Mutating a minibinder against S-adenosylmethionine decarboxylase

The target is a bacterial S-adenosylmethionine decarboxylase, an enzyme of polyamine synthesis.

Target sequence: MARDDYKRTEINGIKYYGKHLMLTAVACNENLLSIEKLSMFVKEMIPKIDMVSFGDLVIHRFGEGKEVGISAVQLIVTSAITIHTNDGARDMYLDVFSCKWYDENIIVDMVKEFFAPESMHVANVLRR

The 85-residue starting binder: QKVKPFDLGSADYSVAGRIEFFSLLLEQSEDEEQQENIRQVLKKLRKYKKKFDKEGPGAEANYILVVSYTWRKKGPTRFSVELLQ

Here is the predicted structure of the unmutated complex.
């Protein structure tokens, strides 16, 4: 048995544990200032990307001065979703890490719908 | 069918797969600025592939390919690739 048999994905001889999406949404609308709206966003995203939540959403308002924002962490059966925001800029930093495949465009479309950012920067990495 | 960023099947995020993806995206592009951006991305990807060919079978496993873009009202722009060790 190979030591990395637990890894679900193999592409051109390279095994990957999962996919990590890193999304920055710039200059979002006022929904980004709301714990309730961010909670709804996470809870609605999970089934849309064919995932299952594991445990409760951890979500808190953090920081002082220029750094005030909201942070959220949600375990999913196949890994985790995290969010960090900045109130003053209305910027969101969203990470979706999963060993199960998911369609990133669903996430991008949801961010547009919920938060109407002026722009987004999107990057992904297959995690070895 | 239109090609979406990172949606050309999840099966091939390798350098070779990204060359194929961006080549198809270039064919679909109607914007000259986007076309030039994609050509520069393809130039980098081909350079990485030559690097892996010189290093031998399995060389790509020693690197991480990062692909990114900026989304604006007209859709995804400013595609970028970076090879990390």
């Amino acid at each position: 048995m190979a030591r990395d048999d637990y890894k679900r994905t193999e592409i051109n001889g390279i095994k990957y544990y999962g996919k990590h999406l890193m999304l920055t949404a710039v200059a979002c609308n006022e929904n980004l200032l709301s714990i309730e709206k961010l909670s709804m966003f996470v809870k609605e995203m999970i089934p849309k990307i064919d995932m299952v939540s594991f445990g409760d959403l951890v979500i808190h308002r953090f920081g002082e001065g220029k750094e005030v924002g909201i942070s959220a962490v949600q375990l999913i059966v196949t890994s985790a979703i995290t969010i960090h925001t900045n109130d003053g800029a209305r910027d969101m930093y969203l990470d979706v890490f999963s060993c199960k495949w998911y369609d990133e465009n669903i996430i991008v479309d949801m961010v547009k719908e919920f938060f109407a950012p002026e722009s987004m920067h999107v990057a992904n990495v297959l995690r070895r | 069918q239109k090609v979406k960023p990172f949606d050309l099947g999840s099966a091939d995020y390798s350098v070779a797969g990204r060359i194929e993806f961006f080549s198809l995206l270039l064919e679909q592009s109607e914007d000259e600025e986007q076309q030039e951006n994609i050509r520069q991305v393809l130039k980098k990807l081909r350079k990485y592939k030559k690097k892996f060919d010189k290093e031998g079978p399995g060389a790509e496993a020693n690197y991480i390919l990062v692909v990114s873009y900026t989304w604006r009202k007209k859709g995804p722009t400013r595609f970028s690739v970076e090879l990390l060790q």

The site takes in a strand near the target's C-terminus (Glu118 to Leu126), the helix before it, and an N-terminal stretch around Asn12. Every structure and binding outcome here is computed, not measured. Each mutant is compared with the working design, the best binder so far. Initially that is the starting binder, which the modeling cannot place on the target with confidence.

Mutant 1. Introducing serine 68 to tyrosine and arginine 72 to methionine lowers the binder's predicted affinity. Both lie in its first strand, where the mutations add an aromatic ring and remove a positive charge. Neither version has a reliable pose, so contacts cannot explain the loss.

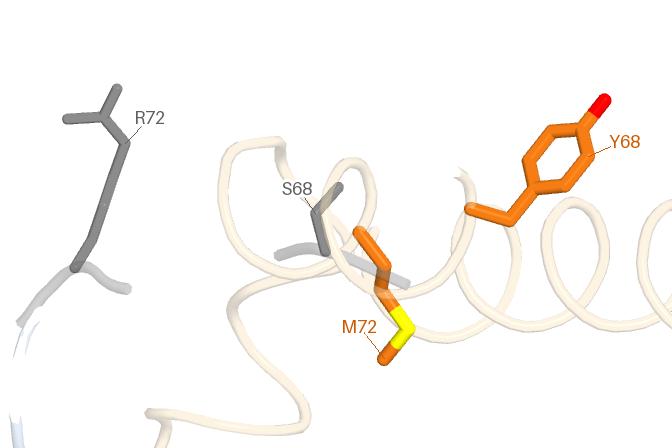
Serine 68 to tyrosine and arginine 72 to methionine, with old side chains in gray and new ones in orange; target residues, blue in these close-ups, are too distant to be drawn. These views use one predicted model apiece and draw its polar contacts as dashes; the text counts only contacts that most of the models share.

Mutant 2. Modeling suggests that, on changing glutamate 60 to phenylalanine, the binder loses affinity. An acidic loop residue becomes a large hydrophobic one, and the binder still finds no definite place on the target.

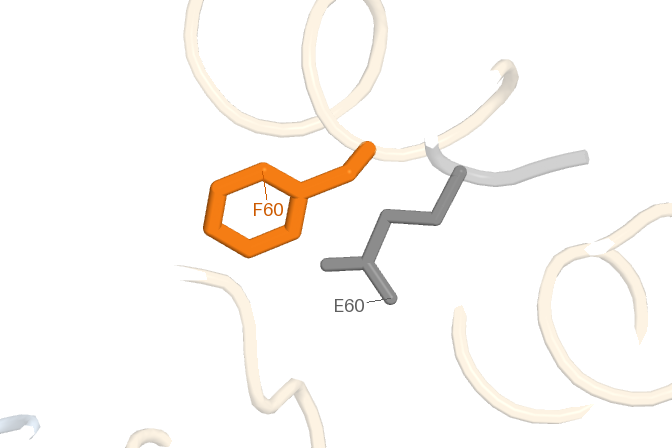
Glutamate 60 to phenylalanine, with no target residue close enough to draw.

Mutant 3. Grafting threonine 70 to phenylalanine onto the working design loosens its predicted grip. The ring offers more nonpolar surface on the first strand, but no dependable interface appears.

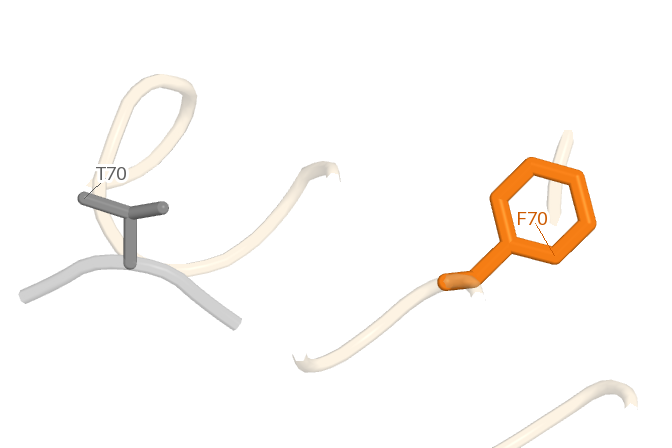
Threonine 70 to phenylalanine, with no target residue nearby.

Mutant 4. Introducing phenylalanine 6 to histidine and glutamate 60 to leucine is expected to lower binding. The binder's first helix becomes more polar and its loop less so. The pose stays uncertain, and the two effects cannot be separated.

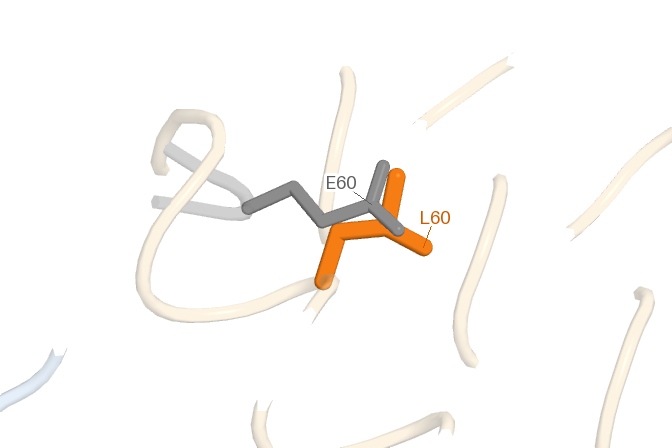
Glutamate 60 to leucine, with no target residue in range.

Mutant 5. Introducing alanine 61 to leucine and tyrosine 69 to glutamate lowers the computed affinity. The loop gains bulk and the first strand trades a ring for a charge, again without a placement firm enough to interpret.

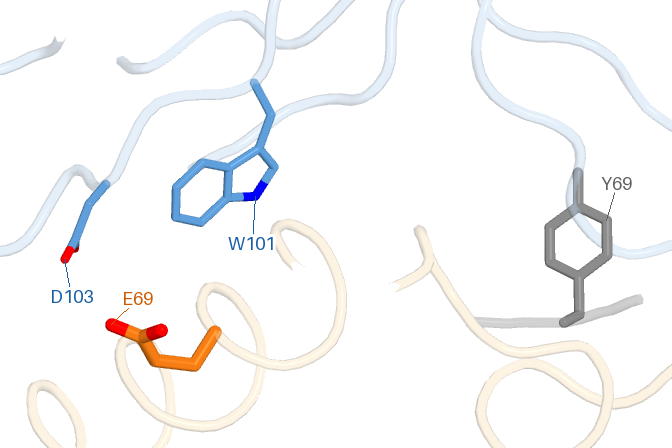
Tyrosine 69 to glutamate, with target Trp101 and Asp103.

Mutant 6. Modeling suggests that threonine 70 to alanine costs the binder affinity. Shrinking this strand residue fares poorly, as enlarging it does, and no trustworthy contacts show why. The starting binder remains the working design.

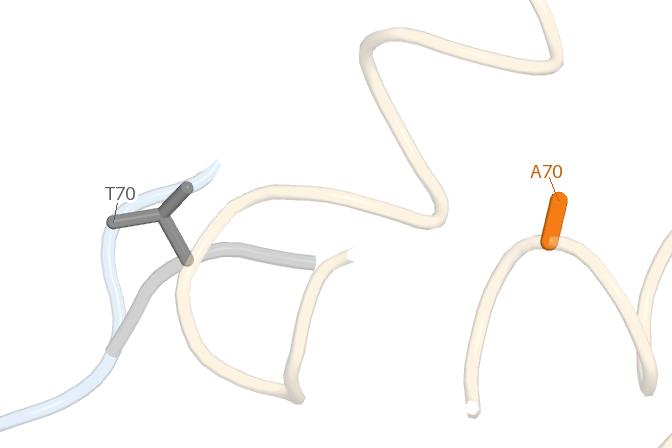
Threonine 70 to alanine, with no target residue close enough to show.

Mutant 7. Grafting phenylalanine 6 to aspartate onto the working design improves its predicted grip. A credible pose appears, in which binder Asp6 hydrogen-bonds through its backbone to Asn105 on the target helix. Since the bond uses the backbone, the short acidic side chain may help indirectly, by favoring a suitable local shape. This mutant becomes the working design.

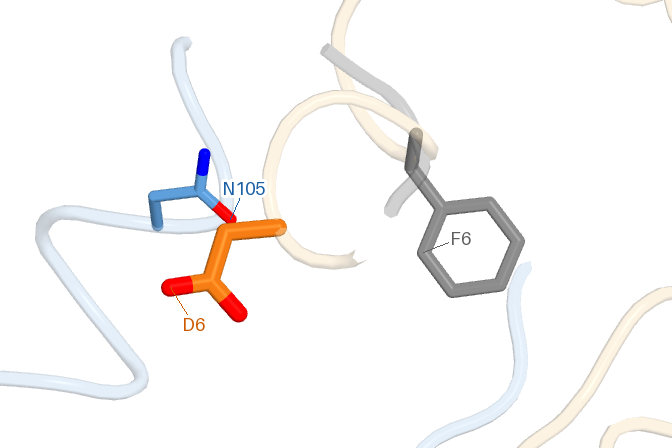
Phenylalanine 6 to aspartate, with target Asn105.

Mutant 8. Introducing aspartate 6 to tyrosine and asparagine 62 to lysine is predicted to lower binding. Beforehand, binder Asp6 bonds to target Asn105 and loop residue Asn62 grazes target Arg128; afterward the pose is uncertain. A ring at position 6 may be unfavorable, or the lysine may repel Arg128. Neither mutation is kept.

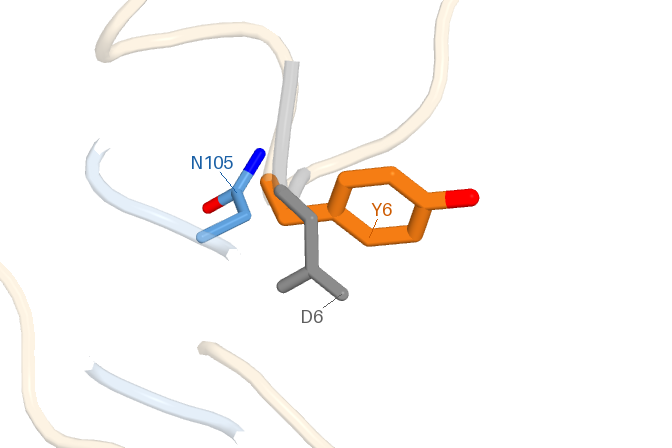
Aspartate 6 to tyrosine, with target Asn105.

Mutant 9. Introducing glutamate 32 to proline and isoleucine 64 to phenylalanine raises the predicted affinity. Position 32, in the binder's third helix, makes no lasting target contact either way. On the first strand, Ile64 only brushes target Val125, whereas Phe64 rests against Val125 and Arg127. That packing may help, but so might the proline, through the binder's own fold. Both are carried forward.

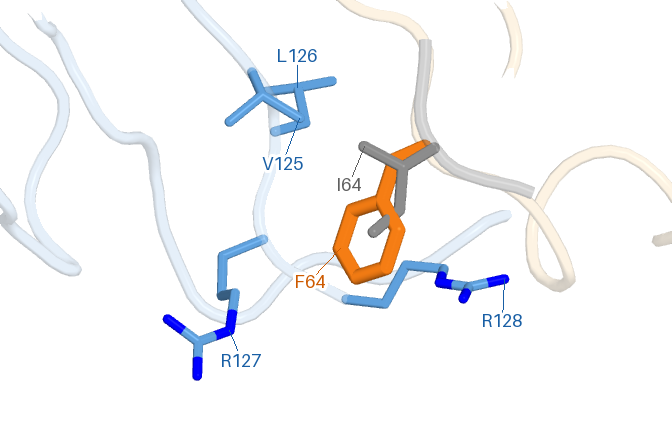
Isoleucine 64 to phenylalanine, with target Val125, Leu126, Arg127 and Arg128.

Mutant 10. Modeling suggests that, with aspartate 6 to glutamate, the binder loses affinity. The charge is the same and the backbone bond to target Asn105 survives, so the contacts do not explain the loss. Side-chain length seems to matter here, and Asp6 stays.

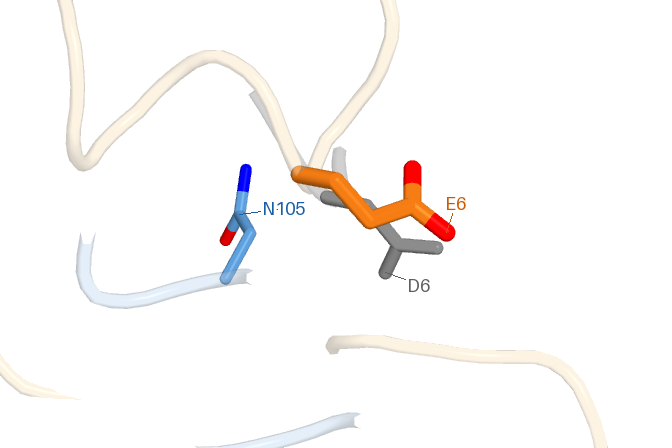
Aspartate 6 to glutamate, with target Asn105.

Mutant 11. Grafting glutamate 60 to methionine and arginine 72 to isoleucine onto the working design greatly loosens its predicted grip. Binder Glu60 lies against target Ile14 and binder Arg72 against target Ser119, but the mutant has no reliable pose. Two charges are removed from separate parts of the interface, and either change could be responsible. Both are dropped.

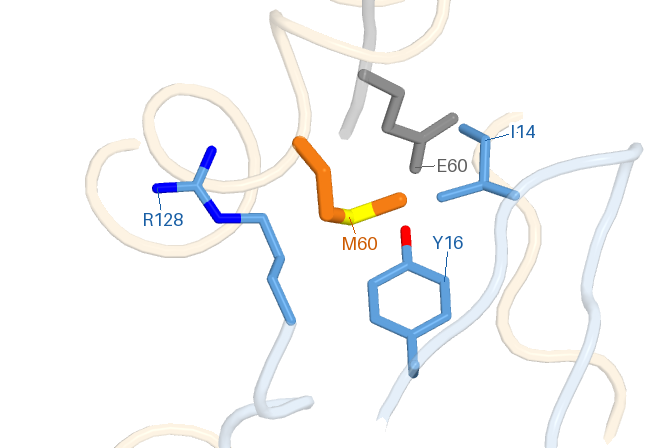
Glutamate 60 to methionine, with target Ile14, Tyr16 and Arg128.

Mutant 12. Introducing tryptophan 71 to glutamine is expected to leave binding about the same. Binder Trp71 packs against target Lys112, Ser119 and Met120 and pairs backbone to backbone with Met120. Gln71 keeps that pairing and replaces the packing with a hydrogen bond to Lys112.

Elsewhere, binder Lys73 gains a backbone bond, packing and a salt bridge with target Glu118. Binder Tyr13 loses its hydrogen bonds to target Lys19 and Glu104, and binder Arg18 its bond to target Asn124. The gains and losses appear to cancel, and the working design keeps Trp71.

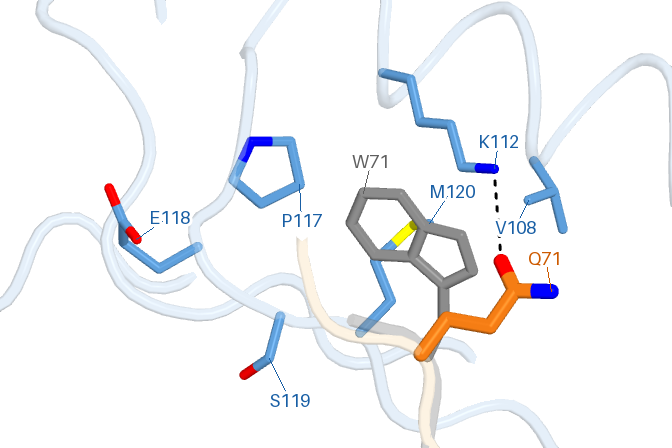
Tryptophan 71 to glutamine, with target Val108, Lys112 and Pro117 through Met120.

Mutant 13. Introducing aspartate 12 to asparagine and phenylalanine 64 to histidine lowers the computed affinity. Binder loop residue 12 grazes target Ile11 in both forms, and as asparagine also grazes target Asn12. His64 retains the packing on target Val125 and Arg127, adds Arg128, and hydrogen-bonds to the backbone of Leu126. These extra contacts do not account for a loss, which could come from either mutation. Neither is kept.

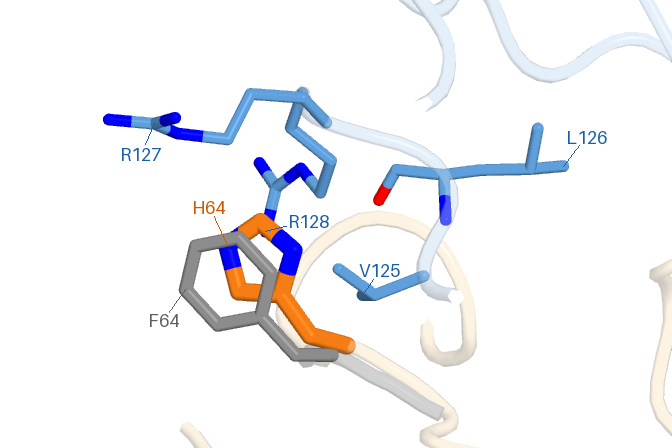
Phenylalanine 64 to histidine, with target Val125, Leu126, Arg127 and Arg128.

Mutant 14. Modeling suggests that, on changing phenylalanine 64 to threonine, the binder gains affinity. The ring's packing on target Val125 and Arg127 gives way to light contact with Val125, Leu126 and Arg128. Farther along, binder Lys73 gains its backbone bond, packing and salt bridge with target Glu118. Binder Tyr13, Arg18 and Glu60 lose contacts with target Lys19, Asn124 and Ile14, respectively.

A small residue that favors strands may let the binder settle better along the target strand. The Lys73 contacts are probably only part of the explanation, since mutant 12 also has them. Thr64 enters the working design.

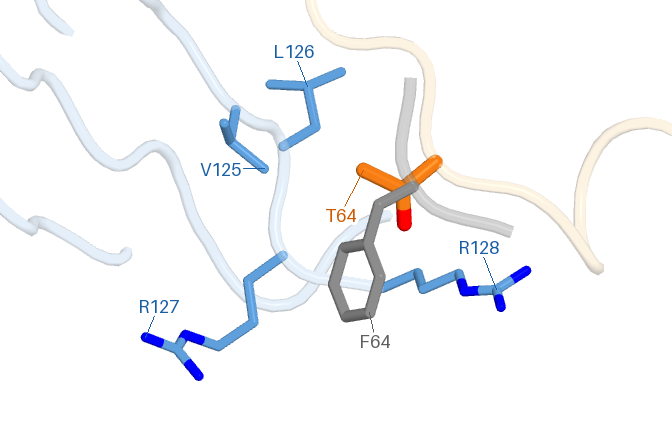
Phenylalanine 64 to threonine, with target Val125, Leu126, Arg127 and Arg128.

Mutant 15. Grafting leucine 84 to lysine onto the working design leaves its predicted grip essentially unchanged. The position is in the binder's second strand, and neither side chain has persistent contact with the target, which probably explains the tolerance. Leu84 stays.

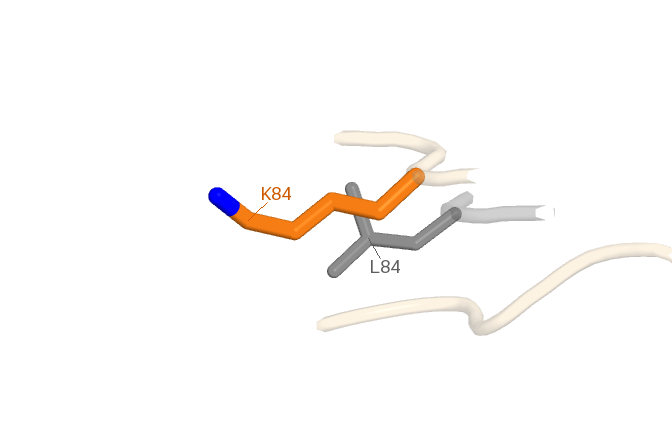
Leucine 84 to lysine, with no target residue nearby.

Mutant 16. Introducing aspartate 12 to asparagine and tryptophan 71 to isoleucine is predicted to lower binding sharply. In the working design, binder Asp12 hydrogen-bonds to target Asn12, and the mutation removes that bond. Ile71 keeps the backbone pairing with target Met120 but loses the packing on Lys112, Ser119 and Met120, without the bond to Lys112 that glutamine offers.

New hydrogen bonds from binder Tyr13 to target Lys19 and binder Tyr69 to target Glu104 evidently do not compensate. The loss cannot be assigned to one mutation, and both are dropped.

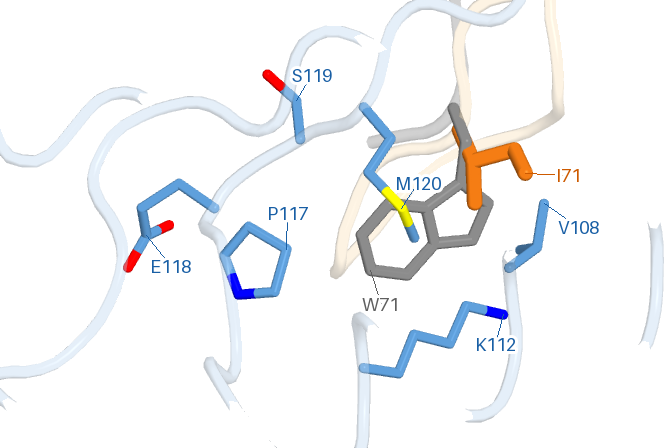
Tryptophan 71 to isoleucine, with target Val108, Lys112 and Pro117 through Met120.

Mutant 17. Introducing threonine 64 to methionine lowers the predicted affinity. Met64 packs on target Val125, which threonine only skims. Binder Ser10, Tyr13 and Arg18 gain hydrogen bonds to target Asp103, Lys19 and Asn124, respectively, while binder Lys73 loses its hold on target Glu118. This largely reverses the shift in mutant 14, suggesting that bulk at position 64 favors a less productive seating. Thr64 stays.

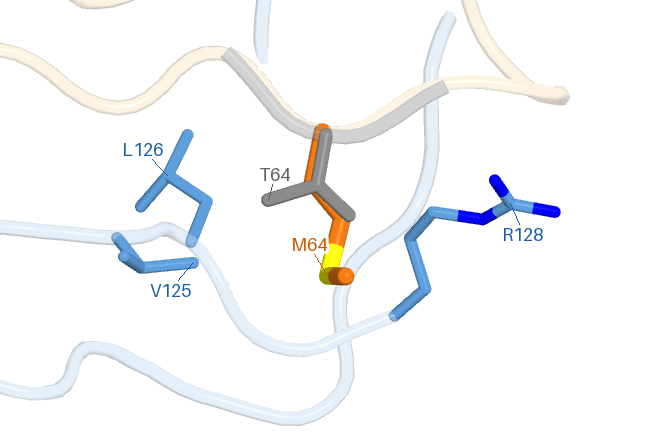
Threonine 64 to methionine, with target Val125, Leu126 and Arg128.

Mutant 18. Modeling suggests that, with aspartate 53 to glutamate and arginine 72 to phenylalanine, the binder gains affinity. Position 53, in its third helix, has no stable target contact either way. Arg72 now only brushes target Glu118 and Ser119, whereas Phe72 packs against Ser119. The hydrogen bond to target His121 also passes from binder Thr70 to Ser68. A flat ring lying over the small serine is a plausible source of the gain, though it is not tested alone. Both mutations are carried forward.

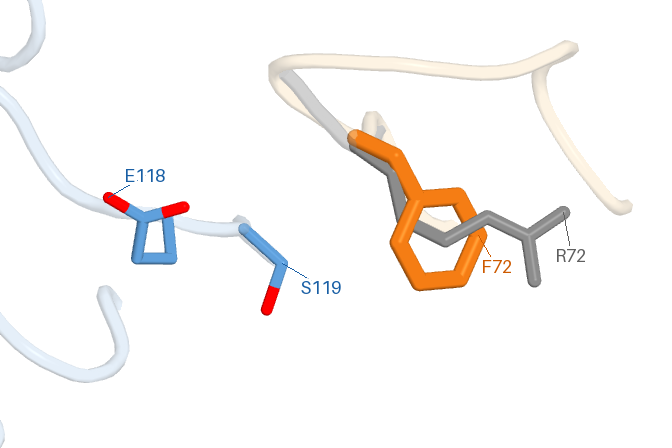
Arginine 72 to phenylalanine, with target Glu118 and Ser119.

Mutant 19. Grafting tyrosine 69 to aspartate onto the working design loosens its predicted grip. Both residues pair backbone to backbone with target Val122, but only tyrosine also packs against it. Neighboring binder Ser68 loses its bond to target His121 and its packing on Ala123. A short, charged side chain seems a poor partner for the nonpolar valine, and Tyr69 stays.

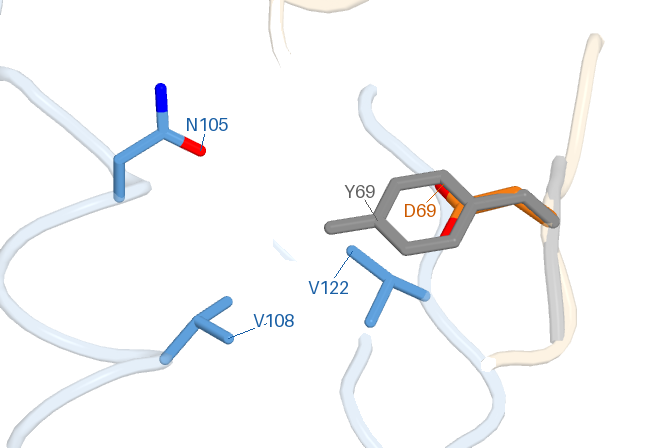
Tyrosine 69 to aspartate, with target Asn105, Val108 and Val122.

The best design is mutant 18, which carries Asp6, Pro32, Glu53, Thr64 and Phe72. It is predicted to bind far better than the starting binder, with a confidently modeled interface.

Final sequence: QKVKPDDLGSADYSVAGRIEFFSLLLEQSEDPEQQENIRQVLKKLRKYKKKFEKEGPGAEANYTLVVSYTWFKKGPTRFSVELLQ

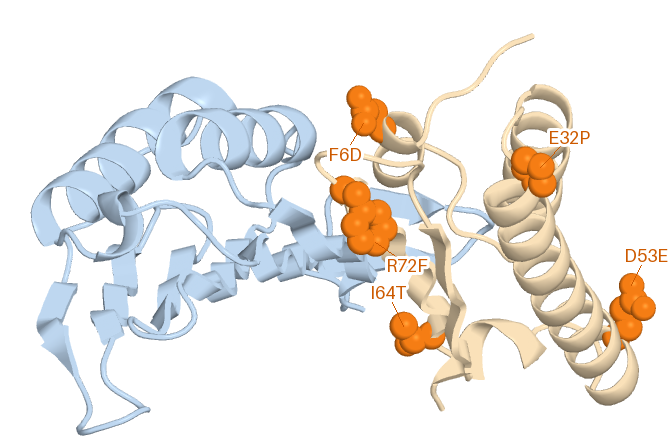
The final complex, with the target pale blue, the binder pale orange and side chains that differ from the start as orange spheres.

For this target, the predictions favor a binder strand laid along the target's C-terminal strand, with backbone bonds from binder Tyr69 to Val122, Trp71 to Met120 and Lys73 to Glu118. The favored side chains are an aromatic at 69 against Val122, tryptophan or glutamine at 71 to engage Lys112, and lysine at 73 for the salt bridge to Glu118. Phenylalanine at 72 over Ser119 also appears suitable. Binder Ser68 meets target His121 and Ala123, and binder Val66 covers target Val125. At position 64, small threonine does better than phenylalanine or methionine, despite touching less.

Around this core, the predictions favor aspartate at binder position 6, whose backbone meets target Asn105, beside a bond from the Gly9 backbone to target Glu104. Binder Asp12 and Ser14 hydrogen-bond to target Asn12, and binder Tyr13 packs on target Leu126. The backbones of binder Ala61 and Tyr63 hold target Arg128, with Ala61 also against target Ile14.

The predictions argue against glutamate or phenylalanine at 6, bulk at 64 and an acid at 69. Asparagine at 12, isoleucine at 71 or 72, and methionine at 60 also call for caution, although each appears only alongside another mutation.